# Design review: a minibinder for a Gordonia immunity protein 63 domain

The target is the immunity protein 63 domain-containing protein from Gordonia.

Target sequence: MTSGADDQLDPEMRSRIADLAATMSAEPSDVPRLGHILDDATPSCVRDSDGVWHLIIRERGTVMFDRQSSDPEEFLSWVAVAIAEAASYRLHSPGAPDYLRRIWAEQYRMLTAADPGWARTWLERTRKRLVDQGADDRELAQLPGGHHG

Starting binder sequence: MRELLEEAIRLIREGKIPDALEVLGPDPMVIEAIDRFLKRATPDKREFFKDILLRNVEEFYNSLTPETNEEDYEEFQRKLMRKLFKYMLFGS

The two are predicted to dock like this:
């Protein structure tokens, strides 16, 4: 049994993340570690002493990623993306054909189950990031439904 | 598998990252995405990416036993790709 439900993450957010994962049909291993920061590149969720939620990735002392918010809905949307990403990497082999199309379709499907608005925001942000990075039309075509409105 | 990983390690140390990835075998479109990221990255970001890649490949190489199989290699690929994509997502 988890006795650390209120360690470094408030019980309400922990409960909301559990509900979110269930809605997304996620496996337990897809969910970020709650209440403790792991140092092995596993995403972690904590709330600091100022009441700010962190989605953080640390490996061997190096913080690779740290997103912070005091808005619980904003934070939950980031947790949903982390869950969808973990599930997609679990389900698809990088050496298989169409890998990018497969992982992005999986992420979009899971995010849509959580919140269609979050899925559309994720798609818009991902497309913009790829364009900014110089992706060509072949790569952009791998994104799910480039004509969704 | 041992010789493949030794070649990949040599190529990484020489800074030939796309060539090393071709040896390691992710989908070609993934290799193109990584190459594009590296060409736009600062020297510090390129070096950090190389270090992440090298350490993970060396760790898997050093863990090889006669029982290591294709499923172990695929698991290594999945773990590696997860780390590389996270860096690419925040590093642009």
């Amino acid at each position: 049994m988890t006795s650390g439900a209120d360690d470094q993450l408030d019980p309400e957010m922990r409960s909301r993340i559990a509900d979110l994962a269930a809605t997304m049909s996620a496996e337990p291993s897809d969910v970020p570690r709650l209440g403790h920061i792991l140092d092995d590149a596993t995403p972690s969720c904590v709330r600091d002493s100022d009441g700010v939620w962190h989605l953080i990735i640390r490996e061997r002392g190096t913080v690779m990623f740290d997103r912070q918010s005091s808005d619980p809905e904003e934070f939950l949307s980031w947790v949903a993306v982390a869950i969808a990403e973990a599930a997609s990497y679990r389900l698809h082999s990088p050496g298989a054909p169409d890998y990018l199309r497969r992982i992005w379709a999986e992420q979009y499907r899971m995010l849509t189950a959580a919140d269609p608005g979050w899925a559309r925001t994720w798609l818009e942000r991902t497309r913009k990031r790829l364009v900014d990075q110089g992706a060509d039309d072949r790569e952009l075509a791998q994104l799910p439904g480039g004509h969704h409105g | 598998m041992r010789e493949l990983l030794e070649e990949a390690i040599r190529l990484i140390r020489e800074g030939k990252i796309p060539d090393a990835l071709e040896v390691l075998g992710p989908d070609p479109m993934v290799i193109e995405a990584i190459d594009r990221f590296l060409k736009r990255a600062t020297p510090d970001k390129r070096e950090f990416f190389k270090d992440i890649l090298l350490r993970n490949v060396e760790e898997f190489y050093n863990s090889l036993t006669p029982e290591t199989n294709e499923e172990d290699y695929e698991e290594f690929q999945r773990k590696l790709m997860r780390k590389l994509f996270k860096y690419m997502l925040f590093g642009s």

All structures and binding effects here are computed, and experiments would be needed to confirm them.

## D27L

The binder's loop residue Asp27 forms a backbone-to-backbone hydrogen bond with target Pro94. With D27L, predicted binding suffers badly. Leu27 rests against target Gly95 and the hydrogen bond disappears, which suggests that the branched side chain pushes the loop out of register. Asp27 stays.

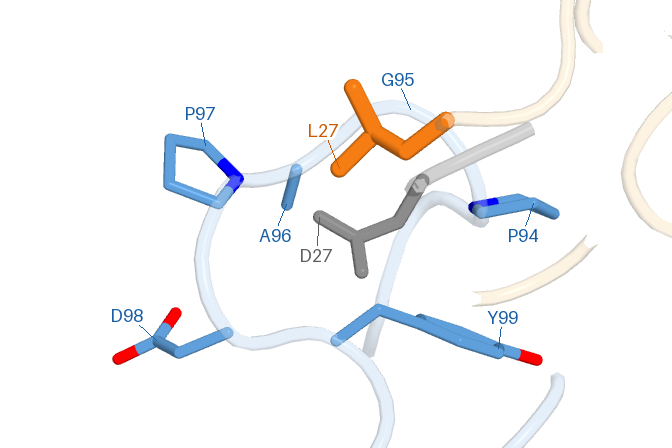
D27L near target Pro94 and Gly95, with the old side chain gray, the new one orange and target residues blue. Throughout, dashed lines are the polar contacts of just the one model drawn; some don't hold up in repeat predictions, and the text doesn't count them.

## R82P

Arg82, in binder helix 5, lies against target Tyr89. With proline in its place, binding is expected to stay level with the best design so far. Pro82 still meets Tyr89, so the contact seems not to need a charge. Proline usually strains a helix, though no clear penalty appears here. The change is not kept.

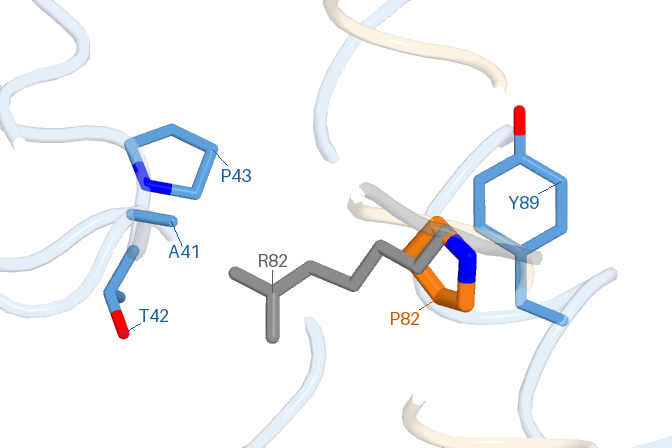
R82P with target Ala41, Pro43 and Tyr89.

## P26V, R40L and F85V

Binder Pro26 sits on target Pro94, Arg40 touches target Gln133 and hydrogen-bonds to the Asp132 backbone, and Phe85 contacts target Tyr89 and Tyr99. My read on replacing all three: probably a loss in affinity. Val26 only grazes Pro94, Leu40 cannot make the hydrogen bond, and Val85 no longer reaches Tyr99. Any of these could contribute, and none is carried forward.

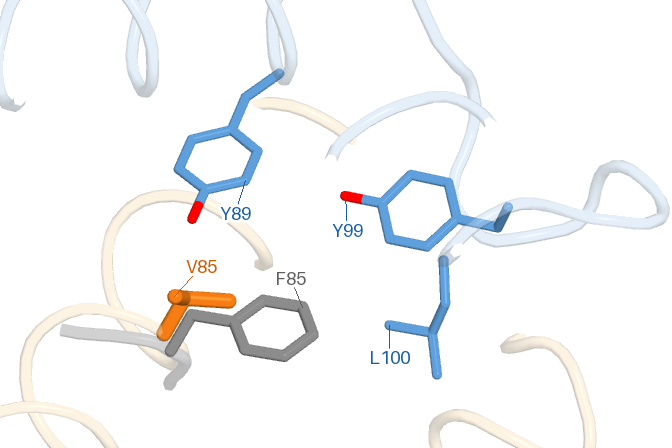
F85V with target Tyr89, Tyr99 and Leu100.

## G25S, R36Y and S92W

Binder Gly25 brushes target Gly95, and the terminal Ser92 hydrogen-bonds to target Gln133. Arg36, in binder helix 3, lies along target Gln133 to Ala135 and forms a salt bridge with Glu139. All told, this candidate is predicted to bind far more weakly, and it is dropped. It cannot be placed reliably on the target, so loss of the salt bridge is only a possible cause.

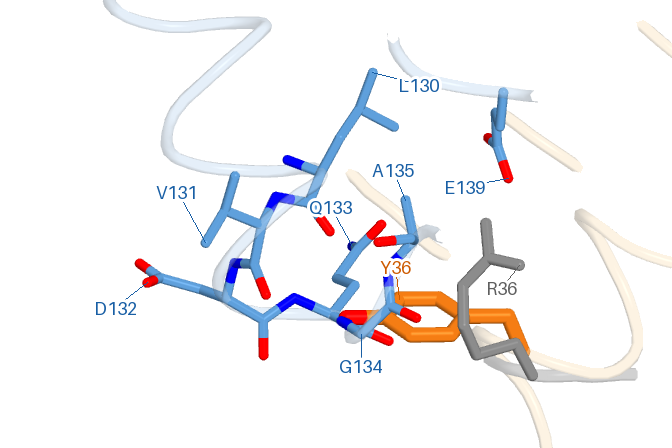
R36Y, laid onto the earlier design's pose, with target Gln133, Gly134, Ala135 and Glu139.

## R55Q

Arg55, in binder helix 4, sits close to another positive charge, target Arg60. On the matter of R55Q, modelled binding is essentially unaffected. Gln55 makes little contact with Arg60, and removing the charge brings no clear benefit, so the repulsion may be minor. Arg55 stays.

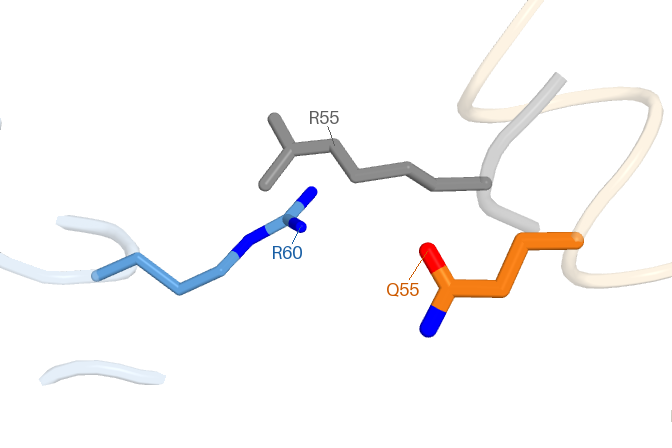
R55Q with target Arg60.

## K83R

Lys83, in binder helix 5, contacts target Ala41 and forms a salt bridge with target Glu59. Once it becomes arginine, binding is expected to increase over the best design so far. Arg83 keeps both interactions, and binder Phe85 gains contact with target Ile103. The longer side chain and its broad guanidinium group may pair more comfortably with the carboxylate. K83R is carried forward.

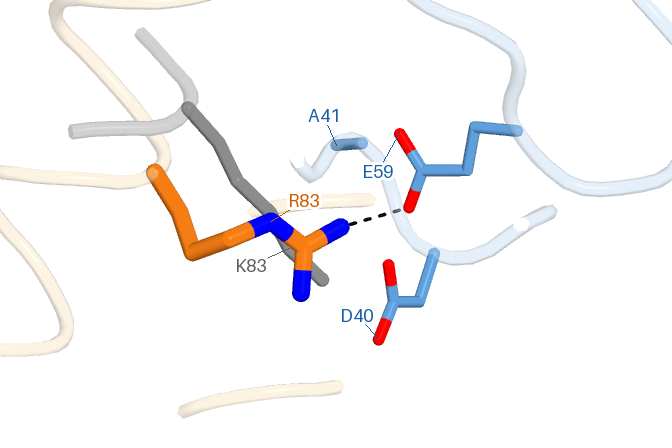
K83R with target Asp40, Ala41 and Glu59.

## F85V

Phe85, also in binder helix 5, now nestles among target Tyr89, Tyr99, Leu100 and Ile103. For F85V alone, the prediction reads as a loss in affinity. Val85 retains only Tyr89, although binder Phe90 picks up target Glu85. Valine is probably too short to cover this hydrophobic patch, and Phe85 stays.

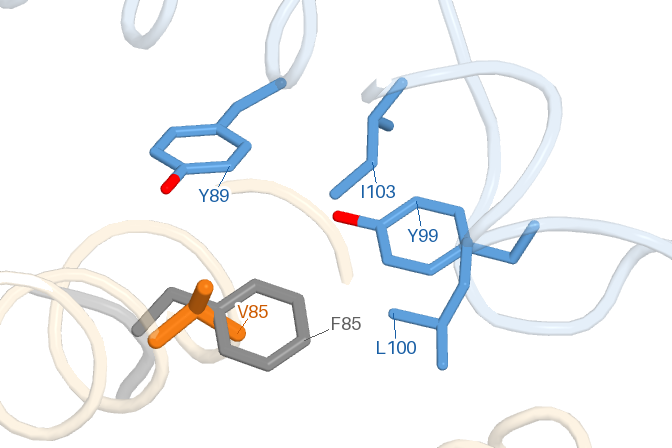
F85V with target Tyr89, Tyr99, Leu100 and Ile103.

## E32Q, F85A and G91Y

Binder Glu32 pairs with target Arg138 but lies near the like-charged Asp136. Binder Phe85 occupies the hydrophobic patch, and Gly91 skims target Met64. Overall, this candidate is computed to bind about as well as the best design so far.

Ala85 keeps only Tyr89, while Gln32 hydrogen-bonds to Asp136 and Tyr91 lies on target Thr62 and Met64. These additions may offset the missing ring, but other contacts shift too and the effects cannot be separated. The set is not kept.

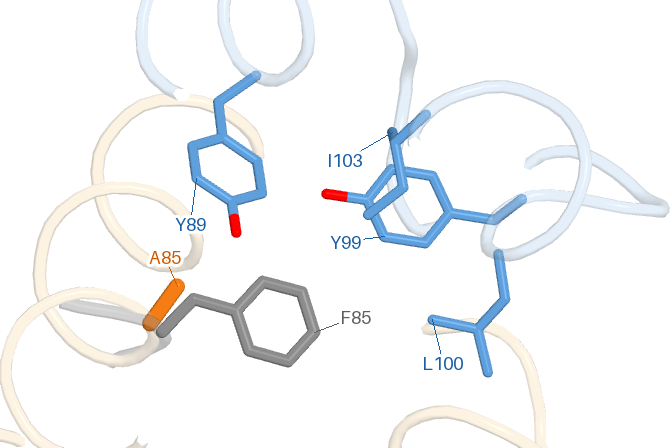
F85A with target Tyr89, Tyr99, Leu100 and Ile103.

## Y87F

Tyr87, in binder helix 5, rests on target Met64. With Y87F, predicted binding hardly moves. Phe87 makes the same contact, suggesting that the hydroxyl adds little against this nonpolar side chain. Tyr87 stays.

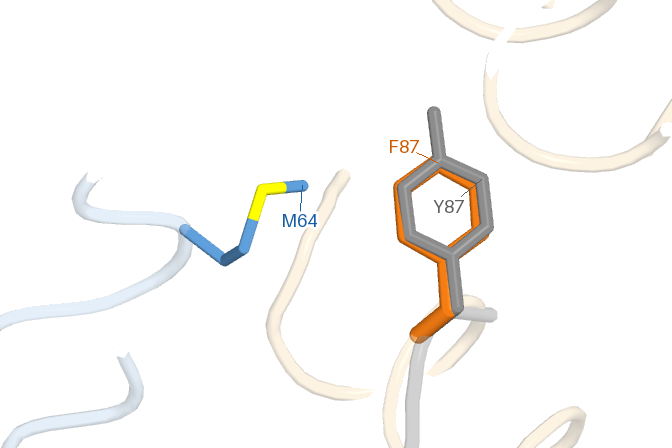
Y87F with target Met64.

## D27W, R36F and L89H

Binder Asp27 makes the backbone bond to target Pro94, Arg36 pairs with target Glu139, and Leu89 leans on target Arg129. Once all three are replaced, binding is expected to fall far below the best design so far. No dependable bound structure emerges to show why. Crowding in the loop and loss of the salt bridge are both plausible. The candidate is dropped.

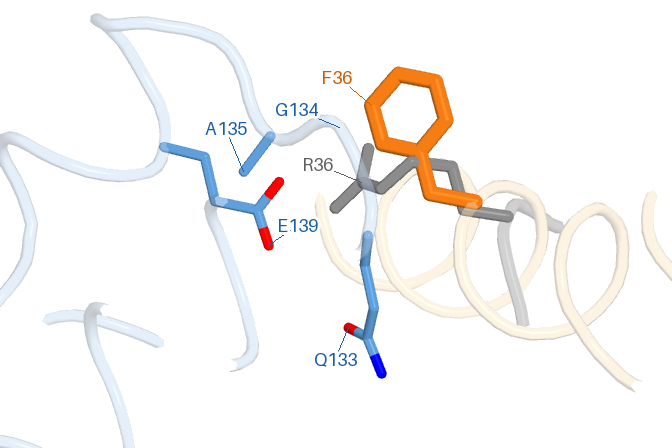
R36F with target Gln133, Gly134, Ala135 and Glu139.

## F48R

Phe48, in binder helix 4, touches target Met64. My read on F48R: probably no real difference in predicted affinity. Arg48 also contacts Met64, perhaps through its aliphatic stem, so a ring seems optional here. The change is not kept.

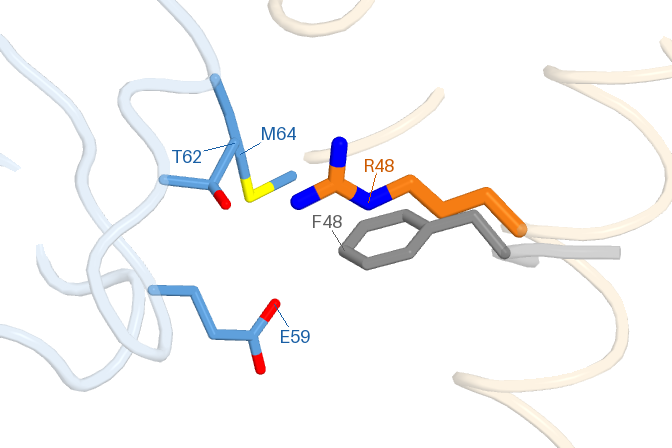
F48R with target Glu59, Thr62 and Met64.

## E32N

Glu32, in binder helix 3, is near both its salt-bridge partner, target Arg138, and the acidic Asp136. All told, E32N is modelled to bind much the same. Asn32 has no lasting target contact, and binder Leu89 leaves target Arg129. Losing an attraction and a repulsion together may roughly cancel. Glu32 stays.

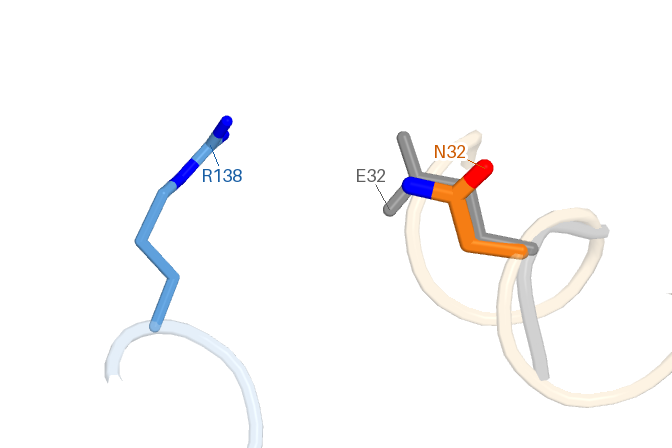
E32N with target Arg138.

## L89H

Leu89, late in binder helix 5, lies against target Arg129. As for L89H, computed binding is about unchanged. His89 keeps that contact and adds hydrogen bonds to target Glu85 and Arg129, with further polar contacts appearing elsewhere. These may only repay the cost of stripping water from the polar groups. Leu89 stays.

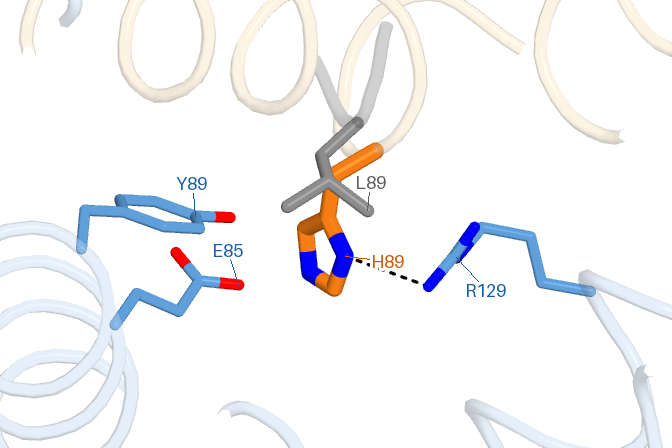
L89H with target Glu85, Tyr89 and Arg129.

## K86T

In the best design so far, Lys86 of binder helix 5 touches target Pro43. With threonine there, binding is expected to increase. Thr86 sits against Ile57, on a target strand. A short, branched residue may suit this nonpolar spot better than a flexible lysine that has no salt bridge in this design. K86T is carried forward alongside K83R.

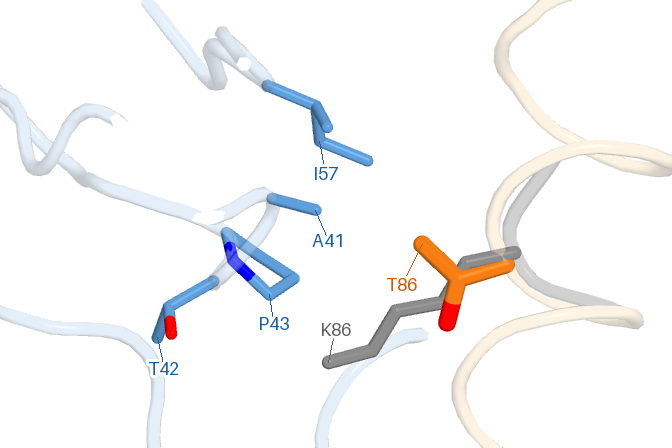
K86T with target Ala41, Pro43 and Ile57.

## M29Q, D51Y and Q77V

Binder Met29 fits among target Leu100, Arg138, Glu139 and Gln142. Binder Asp51 forms a salt bridge with target Arg60, and Gln77 touches target Pro94. The prediction here points to a large loss in affinity.

Gln29 makes only glancing contacts, Tyr51 gives up the salt bridge, and Val77 stays on Pro94. Binder Arg78 also loses its hydrogen bond to the target Arg90 backbone. The lost methionine packing and charge pair are likely causes, though neither is tested alone. The set is dropped.

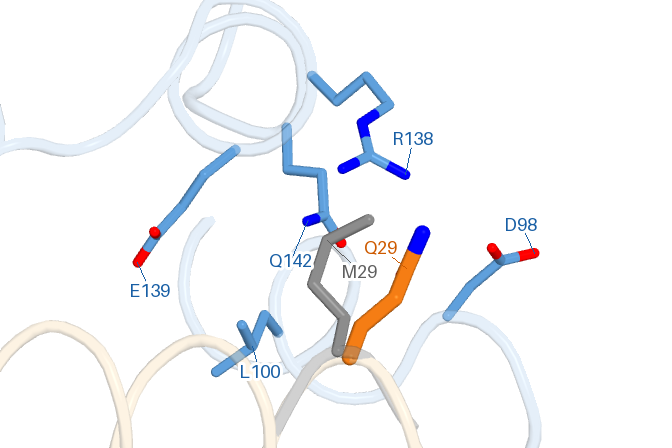
M29Q with target Leu100, Arg138, Glu139 and Gln142.

## D27A, F48Y and F90A

Binder Asp27 bonds to the backbone of target Pro94, Phe48 touches target Met64, and Phe90 contacts target Ile57, Phe65 and Glu85. Taken together, the changes are predicted to strengthen binding.

Ala27 keeps the backbone bond that leucine loses and adds contact with target Pro97. Tyr48 hydrogen-bonds to target Glu59, while Ala90 retains only Phe65. The new contacts could explain the gain, but no single change can take the credit. All three are carried forward.

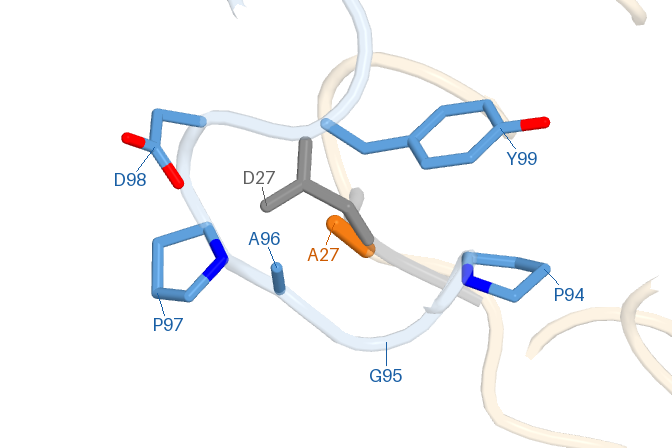
D27A with target Pro94, Gly95 and Pro97.

## E32I

Binder Glu32 still pairs with target Arg138 beside Asp136. On the matter of E32I, predicted binding is largely unaffected. Ile32 scarcely reaches Arg138, and binder Met29 loses contact with target Leu100. As with asparagine, the result suggests that the glutamate offers little net benefit. The change is not kept.

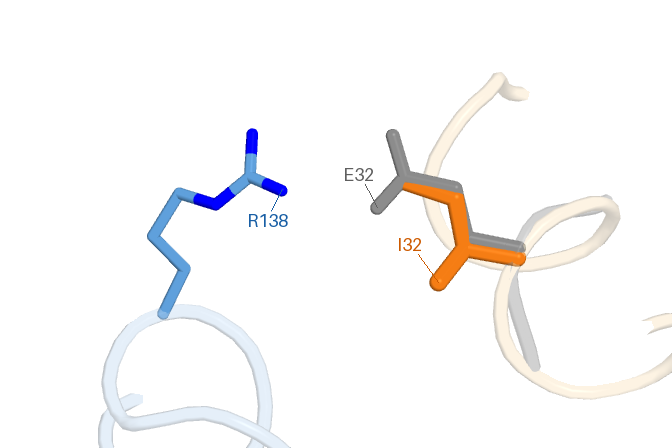
E32I with target Arg138.

## The design with D27A, F48Y, K83R, K86T and F90A

Best design overall: MRELLEEAIRLIREGKIPDALEVLGPAPMVIEAIDRFLKRATPDKREYFKDILLRNVEEFYNSLTPETNEEDYEEFQRKLMRRLFTYMLAGS

This design is predicted to bind far better than the start, and its interface is modelled with confidence.

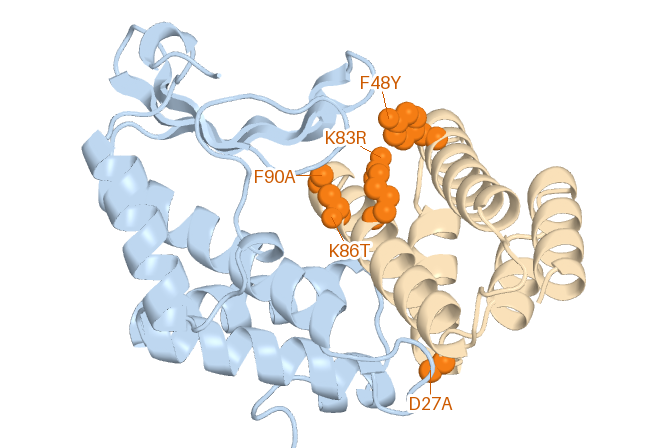
The whole final complex, with the target pale blue, the binder pale orange and side chains that differ from the start as orange spheres.

## What this target wants from a binder

Along binder helix 5, the predictions favor arginine over lysine at 83, facing target Glu59, and threonine over lysine at 86, against target Ile57. Each gain comes from a single change. At 85 they favor phenylalanine over valine, although the ring contacts only target Tyr89 in the final model and alanine is tolerated alongside E32Q and G91Y.

At binder position 27, the predictions favor a residue that preserves the backbone bond to target Pro94, as aspartate and alanine do. Tyrosine at 48 and alanine at 90 are supported only as a group with Ala27. The case for keeping the binder's hydrophobic Met29, its Arg36 opposite target Glu139 and its Asp51 opposite target Arg60 also rests on combined changes.

Binder positions 32, 48, 55, 82, 87 and 89 accept the single substitutions tried with little predicted effect, even where hydrogen bonds are added. The predictions argue against leucine at 27 and valine at 85 and, less directly, against other bulky residues at 27, aromatics at 36 and a polar residue at 29.